Engineer: The target is UPF0235 protein CFBP5473_02095, from Rhizobiaceae: MEHHLSDGRLSQGEAWQQFGDHLRLSVRLTPSGGRDSIDGLEQDADGQTFVKARVTAVPENGKANKALVALLSKSLKRPKSSITFISGETSRKKILRLDGEPEDLIISLQKLLSL

The starting antibody Fv, numbered sequentially along each chain, is: VH: EVQLVESGGGLVQPGRSLRLSCTASGFTLSGVFMDWVRQAPGKGLEWVAEIISYGSRTHTEYAESVKGRFTISRDDSKSIVYLQMNSLRTEDTALYYCTRLATPVIGPGGIIGEAVWGKGTTVTVSS VL: DIQMTQSPSSVSASVGDRVTITCRASQSIDSKLNWYQQKPGKAPKLLIYKASNLASGVPSRFSGSGSGTDFTLTISSLQPEDFASYFCQQGYSDVITFGGGTKVEME

Folding the sequences together gives this model.
Amino acid sequence: MEHHLSDGRLSQGEAWQQFGDHLRLSVRLTPSGGRDSIDGLEQDADGQTFVKARVTAVPENGKANKALVALLSKSLKRPKSSITFISGETSRKKILRLDGEPEDLIISLQKLLSL
Amino acid sequence: EVQLVESGGGLVQPGRSLRLSCTASGFTLSGVFMDWVRQAPGKGLEWVAEIISYGSRTHTEYAESVKGRFTISRDDSKSIVYLQMNSLRTEDTALYYCTRLATPVIGPGGIIGEAVWGKGTTVTVSS
Amino acid sequence: DIQMTQSPSSVSASVGDRVTITCRASQSIDSKLNWYQQKPGKAPKLLIYKASNLASGVPSRFSGSGSGTDFTLTISSLQPEDFASYFCQQGYSDVITFGGGTKVEME
């Protein structure tokens, strides 16, 4: 049994957790930003790592959350329906579920974060 | 301490094959994009191919000019990236660099984004 | 493929000059553009990543700007060690492409 599957830990990057049929992604979202973009990684004071994202949409009425899903869908070339919230819908720190082959998703994230 | 060392270049006739090797040290290949970039004498940089492996998955990409003739591969246990070059043409004559282009490597201390280039290995295709 | 058009192809300049090099992408690449410096007989060296971020150890006289399709590398006060060739490179698409290069040479 693989280590990361048994405890949900990722083999790299604390911003995501690998499961059998999906990935959980930790995101820090800045609404009302200058543009929609994935800005890299950051680590908070507790040692947790997040993918930094910003969207131009305002935070009210779920607009920023919808824009985040659209941004991730475009950036990872995955359907919006495969991207859902696990937690943090009213918080800047969010956890999303990304459906799909976890290792392929990790490769896509590495491409996205590299440039 | 991070190093890339290319080998396997030489003089070959058109239509022949060569295999280039790139030995990586100071980092682990898993989850890292590795690329071949070439430079013809007196010319600019031309990207050739890219590989990434993570777990059981491997993704490759090729420049249109080499698709069907070149194959990029790797052996993680030896920390070597290969470029198999078949059906070589005179326009493939170049200095071939192995590189880890500007990419973040996620590690215990956060983001490591330093680009790394080897010194290159020369391929001359001439009749 | 995304074409990267770099201009000028060469520039003659003196120590202390401000040098500006431009790179235009055939489609939007957001900010996924890098700049490299290459001296004769040497491998390229990363200067700028993601359009505007200085790579480690790069002097502050180098700066990058732009997003979308139009990008600029600026050397604010040219030094003797800056005579070299410069290349832009996009990593937006799965197929990577470089600009044709700009040679900065001593007047």
């Amino acid at each position: 049994m693989e280590h990361h599957l048994s405890d949900g830990r990722l083999s790299q990057g604390e911003a995501w957790q690998q499961f059998g049929d999906h990935l959980r992604l930790s995101v820090r979202l800045t609404p009302s930003g200058g543009r929609d973009s994935i800005d890299g990684l950051e680590q908070d004071a507790d040692g947790q790592t997040f993918v930094k994202a910003r969207v131009t949409a305002v935070p009210e009425n779920g607009k920023a959350n919808k824009a985040l899903v659209a941004l991730l869908s475009k950036s990872l070339k995955r359907p919006k329906s495969s991207i859902t919230f696990i937690s943090g819908e009213t918080s800047r720190k969010k956890i999303l579920r990304l459906d799909g082959e976890p290792e392929d998703l990790i490769i896509s994230l590495q491409k996205l974060l590299s440039l | 301490e991070v190093q890339l060392v290319e080998s396997g270049g030489g003089l070959v006739q058109p239509g022949r094959s060569l295999r280039l090797s790139c030995t990586a040290s100071g980092f682990t290949l898993s989850g890292v994009f590795m690329d071949w970039v070439r430079q013809a004498p007196g010319k600019g940089l031309e990207w050739v191919a890219e590989i990434i492996s993570y777990g059981s998955r491997t993704h490759t990409e090729y420049a249109e000019s080499v698709k069907g003739r070149f194959t990029i591969s790797r052996d993680d246990s030896k920390s070597i990236v290969y470029l198999q070059m078949n059906s070589l043409r005179t326009e493939d004559t170049a200095l071939y660099y192995c590189t880890r282009l500007a990419t973040p490597v996620i590690g215990p201390g956060g983001i490591i984004g330093e680009a790394v280039w080897g010194k290159g290995t020369t391929v001359t295709v001439s009749s | 493929d995304i074409q990267m058009t770099q201009s000028p192809s060469s520039v003659s300049a003196s120590v202390g000059d401000r040098v500006t090099i431009t790179c235009r992408a055939s489609q939007s690449i957001d900010s996924k553009l890098n700049w490299y410096q290459q001296k004769p007989g040497k491998a390229p060296k990363l200067l700028i990543y993601k359009a505007s971020n200085l790579a480690s150890g790069v002097p502050s006289r180098f700066s990058g700007s732009g997003s979308g399709t139009d990008f600029t590398l600026t050397i604010s006060s040219l030094q003797p060690e800056d005579f070299a060739s410069y290349f832009c490179q996009q990593g937006y698409s799965d197929v990577i492409t470089f600009g044709g290069g700009t040679k900065v040479e001593m007047e």

Analyst: However plausible, the structures and binding effects discussed here are computed, not measured.

Engineer: What comes of swapping light lysine 32 to tyrosine?

Analyst: The predicted effect is strongly negative. Light Lys32, in CDR-L1, hydrogen-bonds to the backbone of target Leu112 and rests against target Leu115. With tyrosine, the antibody has no reliable placement.

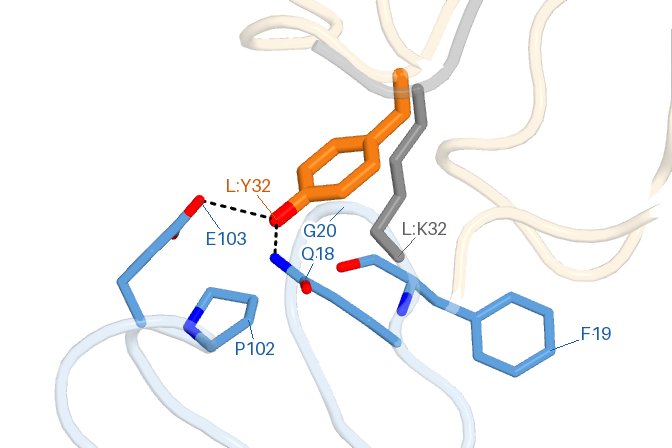
Light lysine 32 to tyrosine near target Gln18, Phe19 and Glu103, with the old side chain gray, the new one orange and target residues blue. Only one of the repeated predictions is pictured each time, with dashes for its possible hydrogen bonds; the text counts only contacts that most of the models share.

Engineer: And light lysine 32 to threonine?

Analyst: It underperforms badly in silico, leaving the binding mode uncertain. Threonine can donate a hydrogen bond, but may be too short to reach that backbone.

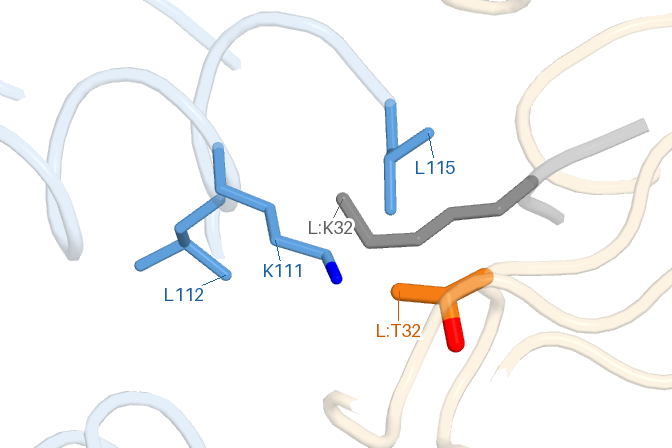
Light lysine 32 to threonine, with target Lys111, Leu112 and Leu115.

Engineer: How about heavy isoleucine 52 to tryptophan?

Analyst: That is computed to be very unfavorable. Heavy Ile52, in CDR-H2, lies against Ile107 on a target helix. No convincing complex emerges with tryptophan, perhaps because its bulk crowds that hydrophobic contact.

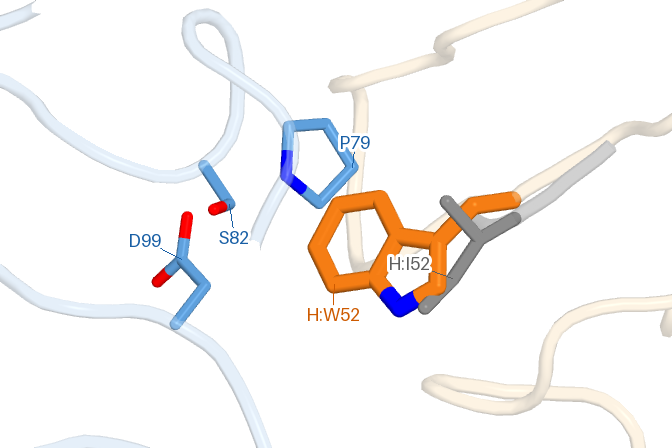
Heavy isoleucine 52 to tryptophan, with target Pro79, Ser82 and Asp99.

Engineer: What about light lysine 32 to phenylalanine?

Analyst: This candidate is predicted to bind far more weakly, with no settled orientation. The ring cannot hydrogen-bond to target Leu112, a link the starting interface seems to rely on.

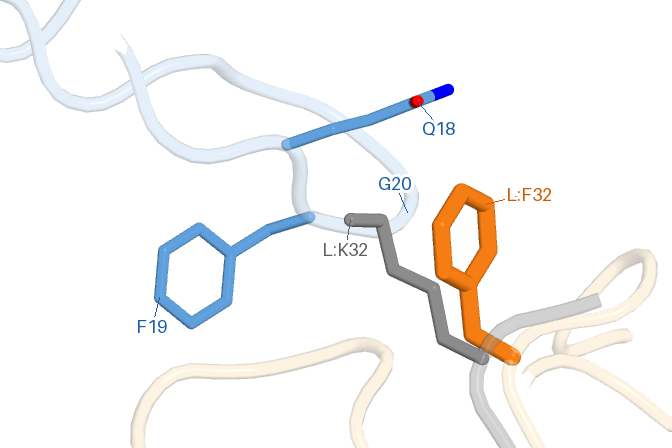
Light lysine 32 to phenylalanine, with target Gln18, Phe19 and Gly20.

Engineer: What does heavy glycine 31 to leucine do alongside light glycine 91 to arginine?

Analyst: The pair outperforms the start in silico and becomes the running best. Both glycines only graze the target. Now heavy Leu31, in CDR-H1, covers target Ile106, Ile107 and Gln110, and its backbone hydrogen-bonds to that glutamine. Light Arg91, in CDR-L3, meets target Leu115. Filling empty space probably helps, though neither swap can be credited alone. The antibody also shifts, moving heavy Ile52 from target Ile107 to Gln110.

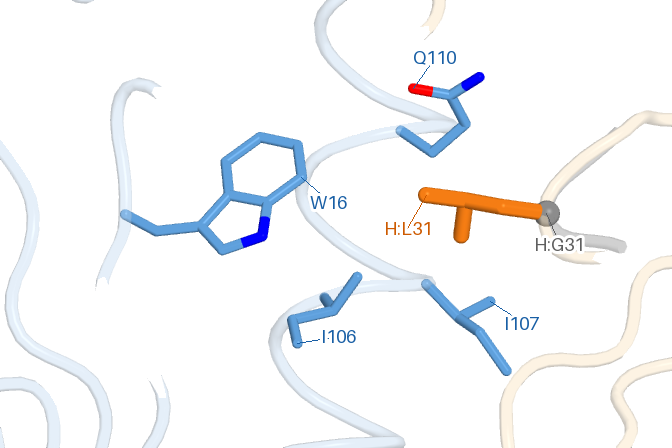
Heavy glycine 31 to leucine, with target Ile106, Ile107 and Gln110.

Engineer: From there, light arginine 91 to glutamate?

Analyst: The predicted effect is sharply negative. Arginine's long side chain leans on target Leu115, whereas glutamate yields no dependable arrangement. Shorter reach or reversed charge could be responsible.

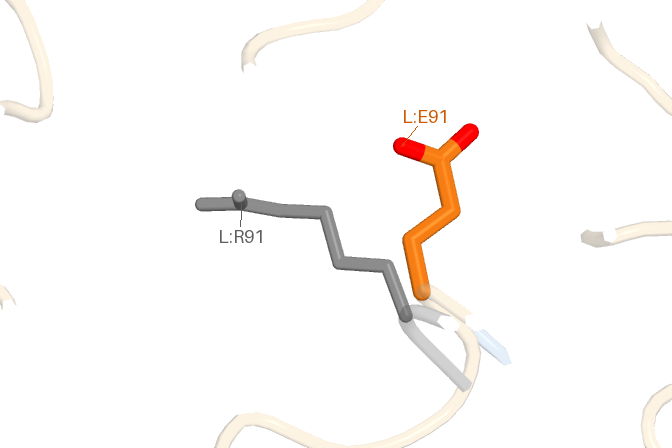
Close-up of light arginine 91 to glutamate.

Engineer: Consider heavy phenylalanine 33 to valine, heavy glycine 107 to alanine and light arginine 91 to threonine.

Analyst: Together they are computed to be highly unfavorable. In the running best, heavy Phe33 contacts target Gln110, Lys111 and Ser114, heavy Gly107 skims target Leu41, and light Arg91 meets target Leu115. The new complex is too uncertain to show which change matters.

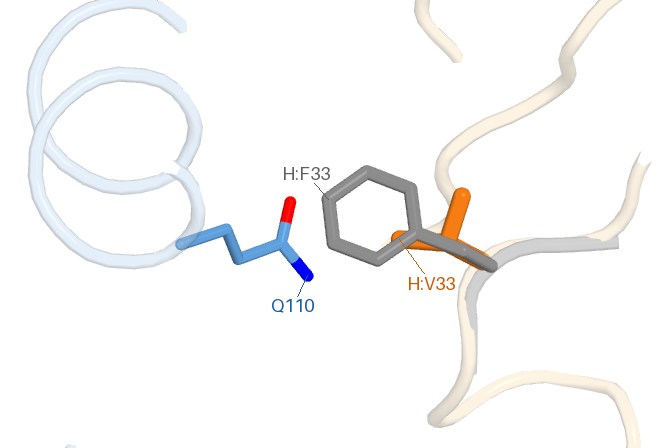
Heavy phenylalanine 33 to valine, with target Gln110.

Engineer: And heavy proline 104 to isoleucine?

Analyst: It is predicted to bind more tightly and is carried forward. This CDR-H3 proline has no lasting contact, while isoleucine reaches Leu41 on a target strand. The antibody repositions, and light Arg91 hydrogen-bonds to the backbone of target Leu115. The hydrophobic pairing may explain the gain, as may releasing proline's constraint on the loop.

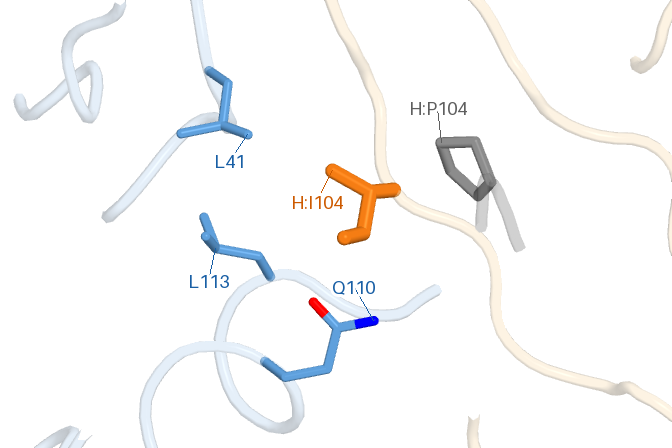
Heavy proline 104 to isoleucine, with target Leu41, Gln110 and Leu113.

Engineer: What about three heavy swaps: isoleucine 52 to tyrosine, histidine 59 to methionine and threonine 103 to methionine?

Analyst: This candidate greatly underperforms in silico and cannot be placed reliably. Beforehand, heavy Ile52 and His59 both touch target Ile107, the histidine hydrogen-bonds to target Asp104, and heavy Thr103 pairs backbones with target Leu115. Crowding or loss of the histidine's bond are possible causes.

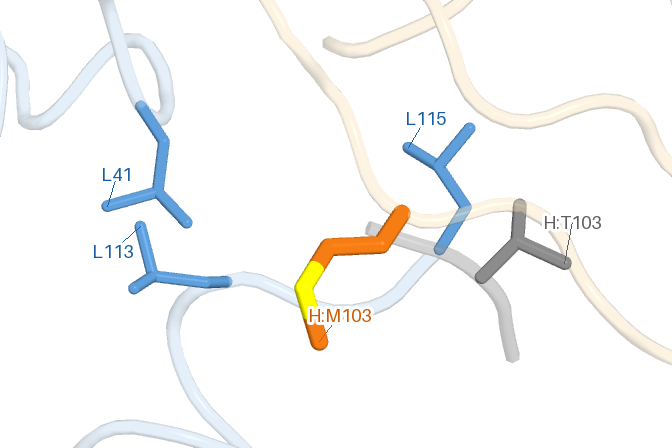
Heavy threonine 103 to methionine, with target Leu41, Leu113 and Leu115.

Engineer: Take heavy isoleucine 52 to serine, heavy arginine 57 to tyrosine and light arginine 91 to methionine.

Analyst: Binding is predicted to be much weaker, with no clear geometry. The swaps remove heavy Ile52's hydrophobic surface, heavy Arg57's charge opposite target Asp104, and light Arg91's hydrogen-bond donor for target Leu115. Any could contribute.

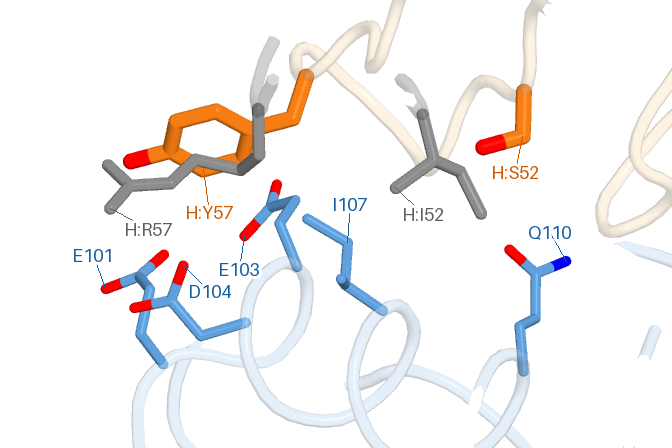
Heavy arginine 57 to tyrosine and isoleucine 52 to serine, with target Glu101, Glu103, Asp104 and Ile107.

Engineer: How does heavy valine 105 to tryptophan fare with light aspartate 94 to glutamine?

Analyst: The predicted effect is roughly neutral, so the running best stands. As the antibody shifts, heavy position 105 trades target Leu115 for Glu14 and Leu41. Light position 94 gives up a salt bridge with target Lys111 for glancing contact. Gains and losses may cancel.

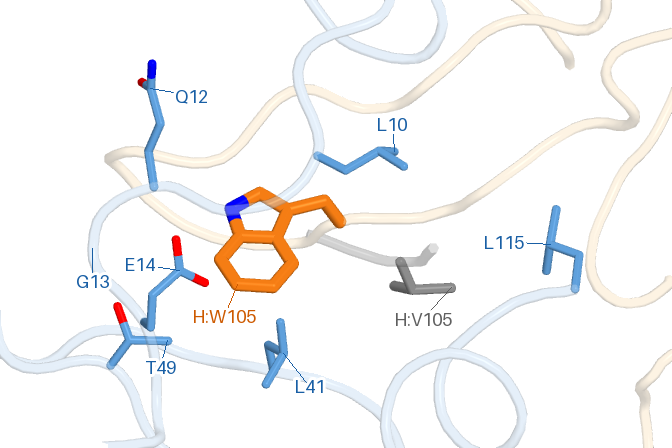
Heavy valine 105 to tryptophan, with target Glu14, Leu41 and Leu115.

Engineer: And heavy isoleucine 104 to glutamine with light arginine 91 to threonine?

Analyst: That combination is computed to be very unfavorable, and its placement is unresolved. Polar glutamine may suit target Leu41 poorly, and threonine may fall short of target Leu115.

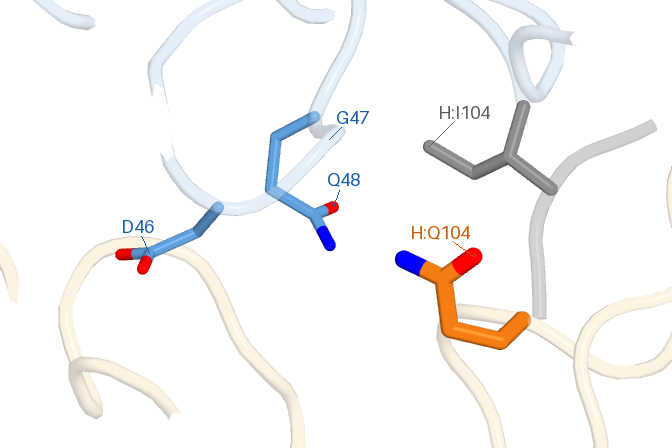
Heavy isoleucine 104 to glutamine, with target Asp46, Gly47 and Gln48.

Engineer: What happens with heavy arginine 57 to asparagine?

Analyst: It underperforms in silico. Heavy Arg57, in CDR-H2, stretches across target Glu101, Glu103 and Asp104, forming a salt bridge with the last. In a shifted complex, asparagine hydrogen-bonds to target Glu101 and Asp104. This acidic patch apparently prefers a long, positive partner.

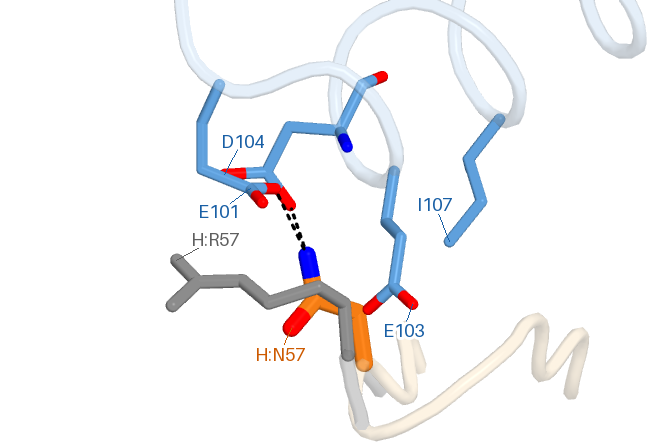
Heavy arginine 57 to asparagine, with target Glu101, Glu103 and Asp104.

Engineer: And heavy isoleucine 104 to proline plus light arginine 91 to aspartate?

Analyst: The predicted effect is large and negative, with no trustworthy structure. The replaced residues hold target Leu41 and Leu115. Proline undoes an earlier gain and aspartate echoes the glutamate swap, so both may hurt.

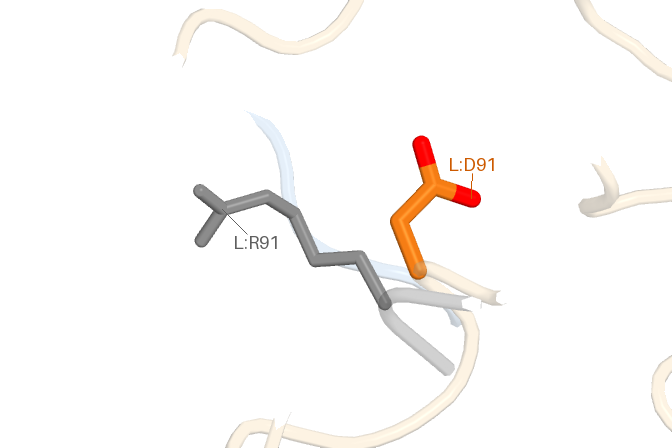
Close-up of light arginine 91 to aspartate.

Engineer: How about heavy arginine 57 to serine, heavy threonine 103 to asparagine and light lysine 32 to isoleucine?

Analyst: This candidate is predicted to bind far more weakly. The original residues bond to target Asp104 and the backbones of target Leu115 and Leu112, respectively. Their replacements give no credible arrangement, so the cause stays open.

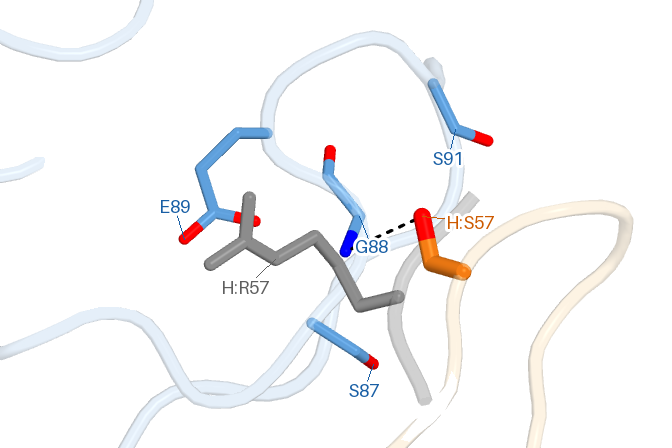
Heavy arginine 57 to serine, with target Ser87, Gly88 and Glu89.

Engineer: What does heavy phenylalanine 33 to leucine do?

Analyst: The swap is computed to be favorable and joins the running best. The CDR-H1 ring spans target Gln110, Lys111 and Ser114, while leucine keeps only the lysine. Heavy Ala102 now pairs backbones with target Leu115, and target Gln110 hydrogen-bonds to heavy Thr103 instead of heavy Leu31. Leucine may leave CDR-H3 room to settle.

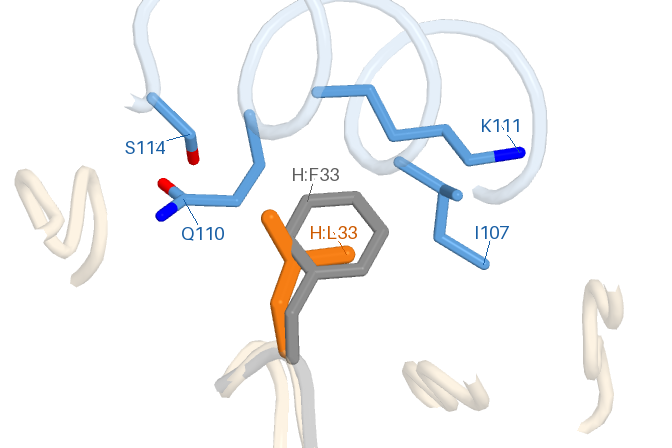
Heavy phenylalanine 33 to leucine, with target Gln110, Lys111 and Ser114.

Engineer: And heavy valine 105 to lysine, light serine 31 to aspartate and light lysine 32 to tyrosine?

Analyst: The predicted effect is positive, and all three are kept. Light Asp31 forms a salt bridge with target Arg35, where serine has no steady partner. Light Tyr32 rests on target Leu112, which the lysine by now hardly reaches. Heavy position 105 leaves target Leu5 and just brushes Leu41.

Elsewhere, light Asp30 gains a salt bridge with target Lys74, while light Arg91 loses its hydrogen bond. Tyrosine may be tolerated now because light Lys32's bond is already gone, but the individual contributions cannot be separated.

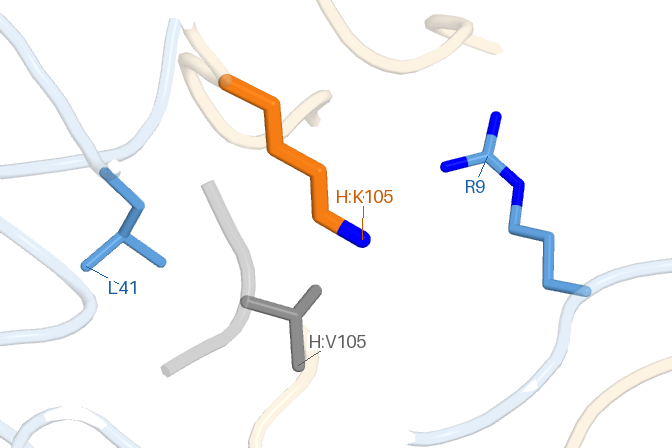
Heavy valine 105 to lysine, with target Arg9 and Leu41.

Engineer: Which design is best overall?

Analyst: That candidate, which is predicted to bind far more tightly than the start. It carries heavy Leu31, Leu33, Ile104 and Lys105 with light Asp31, Tyr32 and Arg91: VH: EVQLVESGGGLVQPGRSLRLSCTASGFTLSLVLMDWVRQAPGKGLEWVAEIISYGSRTHTEYAESVKGRFTISRDDSKSIVYLQMNSLRTEDTALYYCTRLATIKIGPGGIIGEAVWGKGTTVTVSS VL: DIQMTQSPSSVSASVGDRVTITCRASQSIDDYLNWYQQKPGKAPKLLIYKASNLASGVPSRFSGSGSGTDFTLTISSLQPEDFASYFCQQRYSDVITFGGGTKVEME

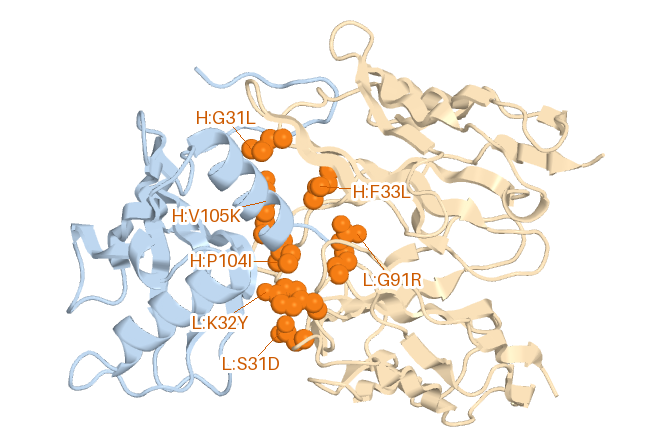
The final complex, target pale blue and binder pale orange, with side chains that differ from the start as orange spheres.

Engineer: What does this target want from a binder?

Analyst: The predictions favor aliphatic side chains at heavy 31, 33 and 52, alongside heavy Tyr54, against the target helix from Ile106 to Lys111. Its acidic end suits heavy Arg57's positive charge and hydrogen bonds from heavy Ser56 and His59. Hydrophobic heavy Ile104 and Ile106 pair backbones with the target strand at Leu41. On the light chain, they favor aspartates 30, 31 and 94 opposite target Lys74, Arg35 and Lys77, and arginine 91 against target Leu115.

They argue against tryptophan at heavy 52, losing the charge at heavy 57, proline at heavy 104 and acids at light 91. Light 32 depends on context: keep lysine while it hydrogen-bonds to target Leu112, although tyrosine fits the remodelled interface.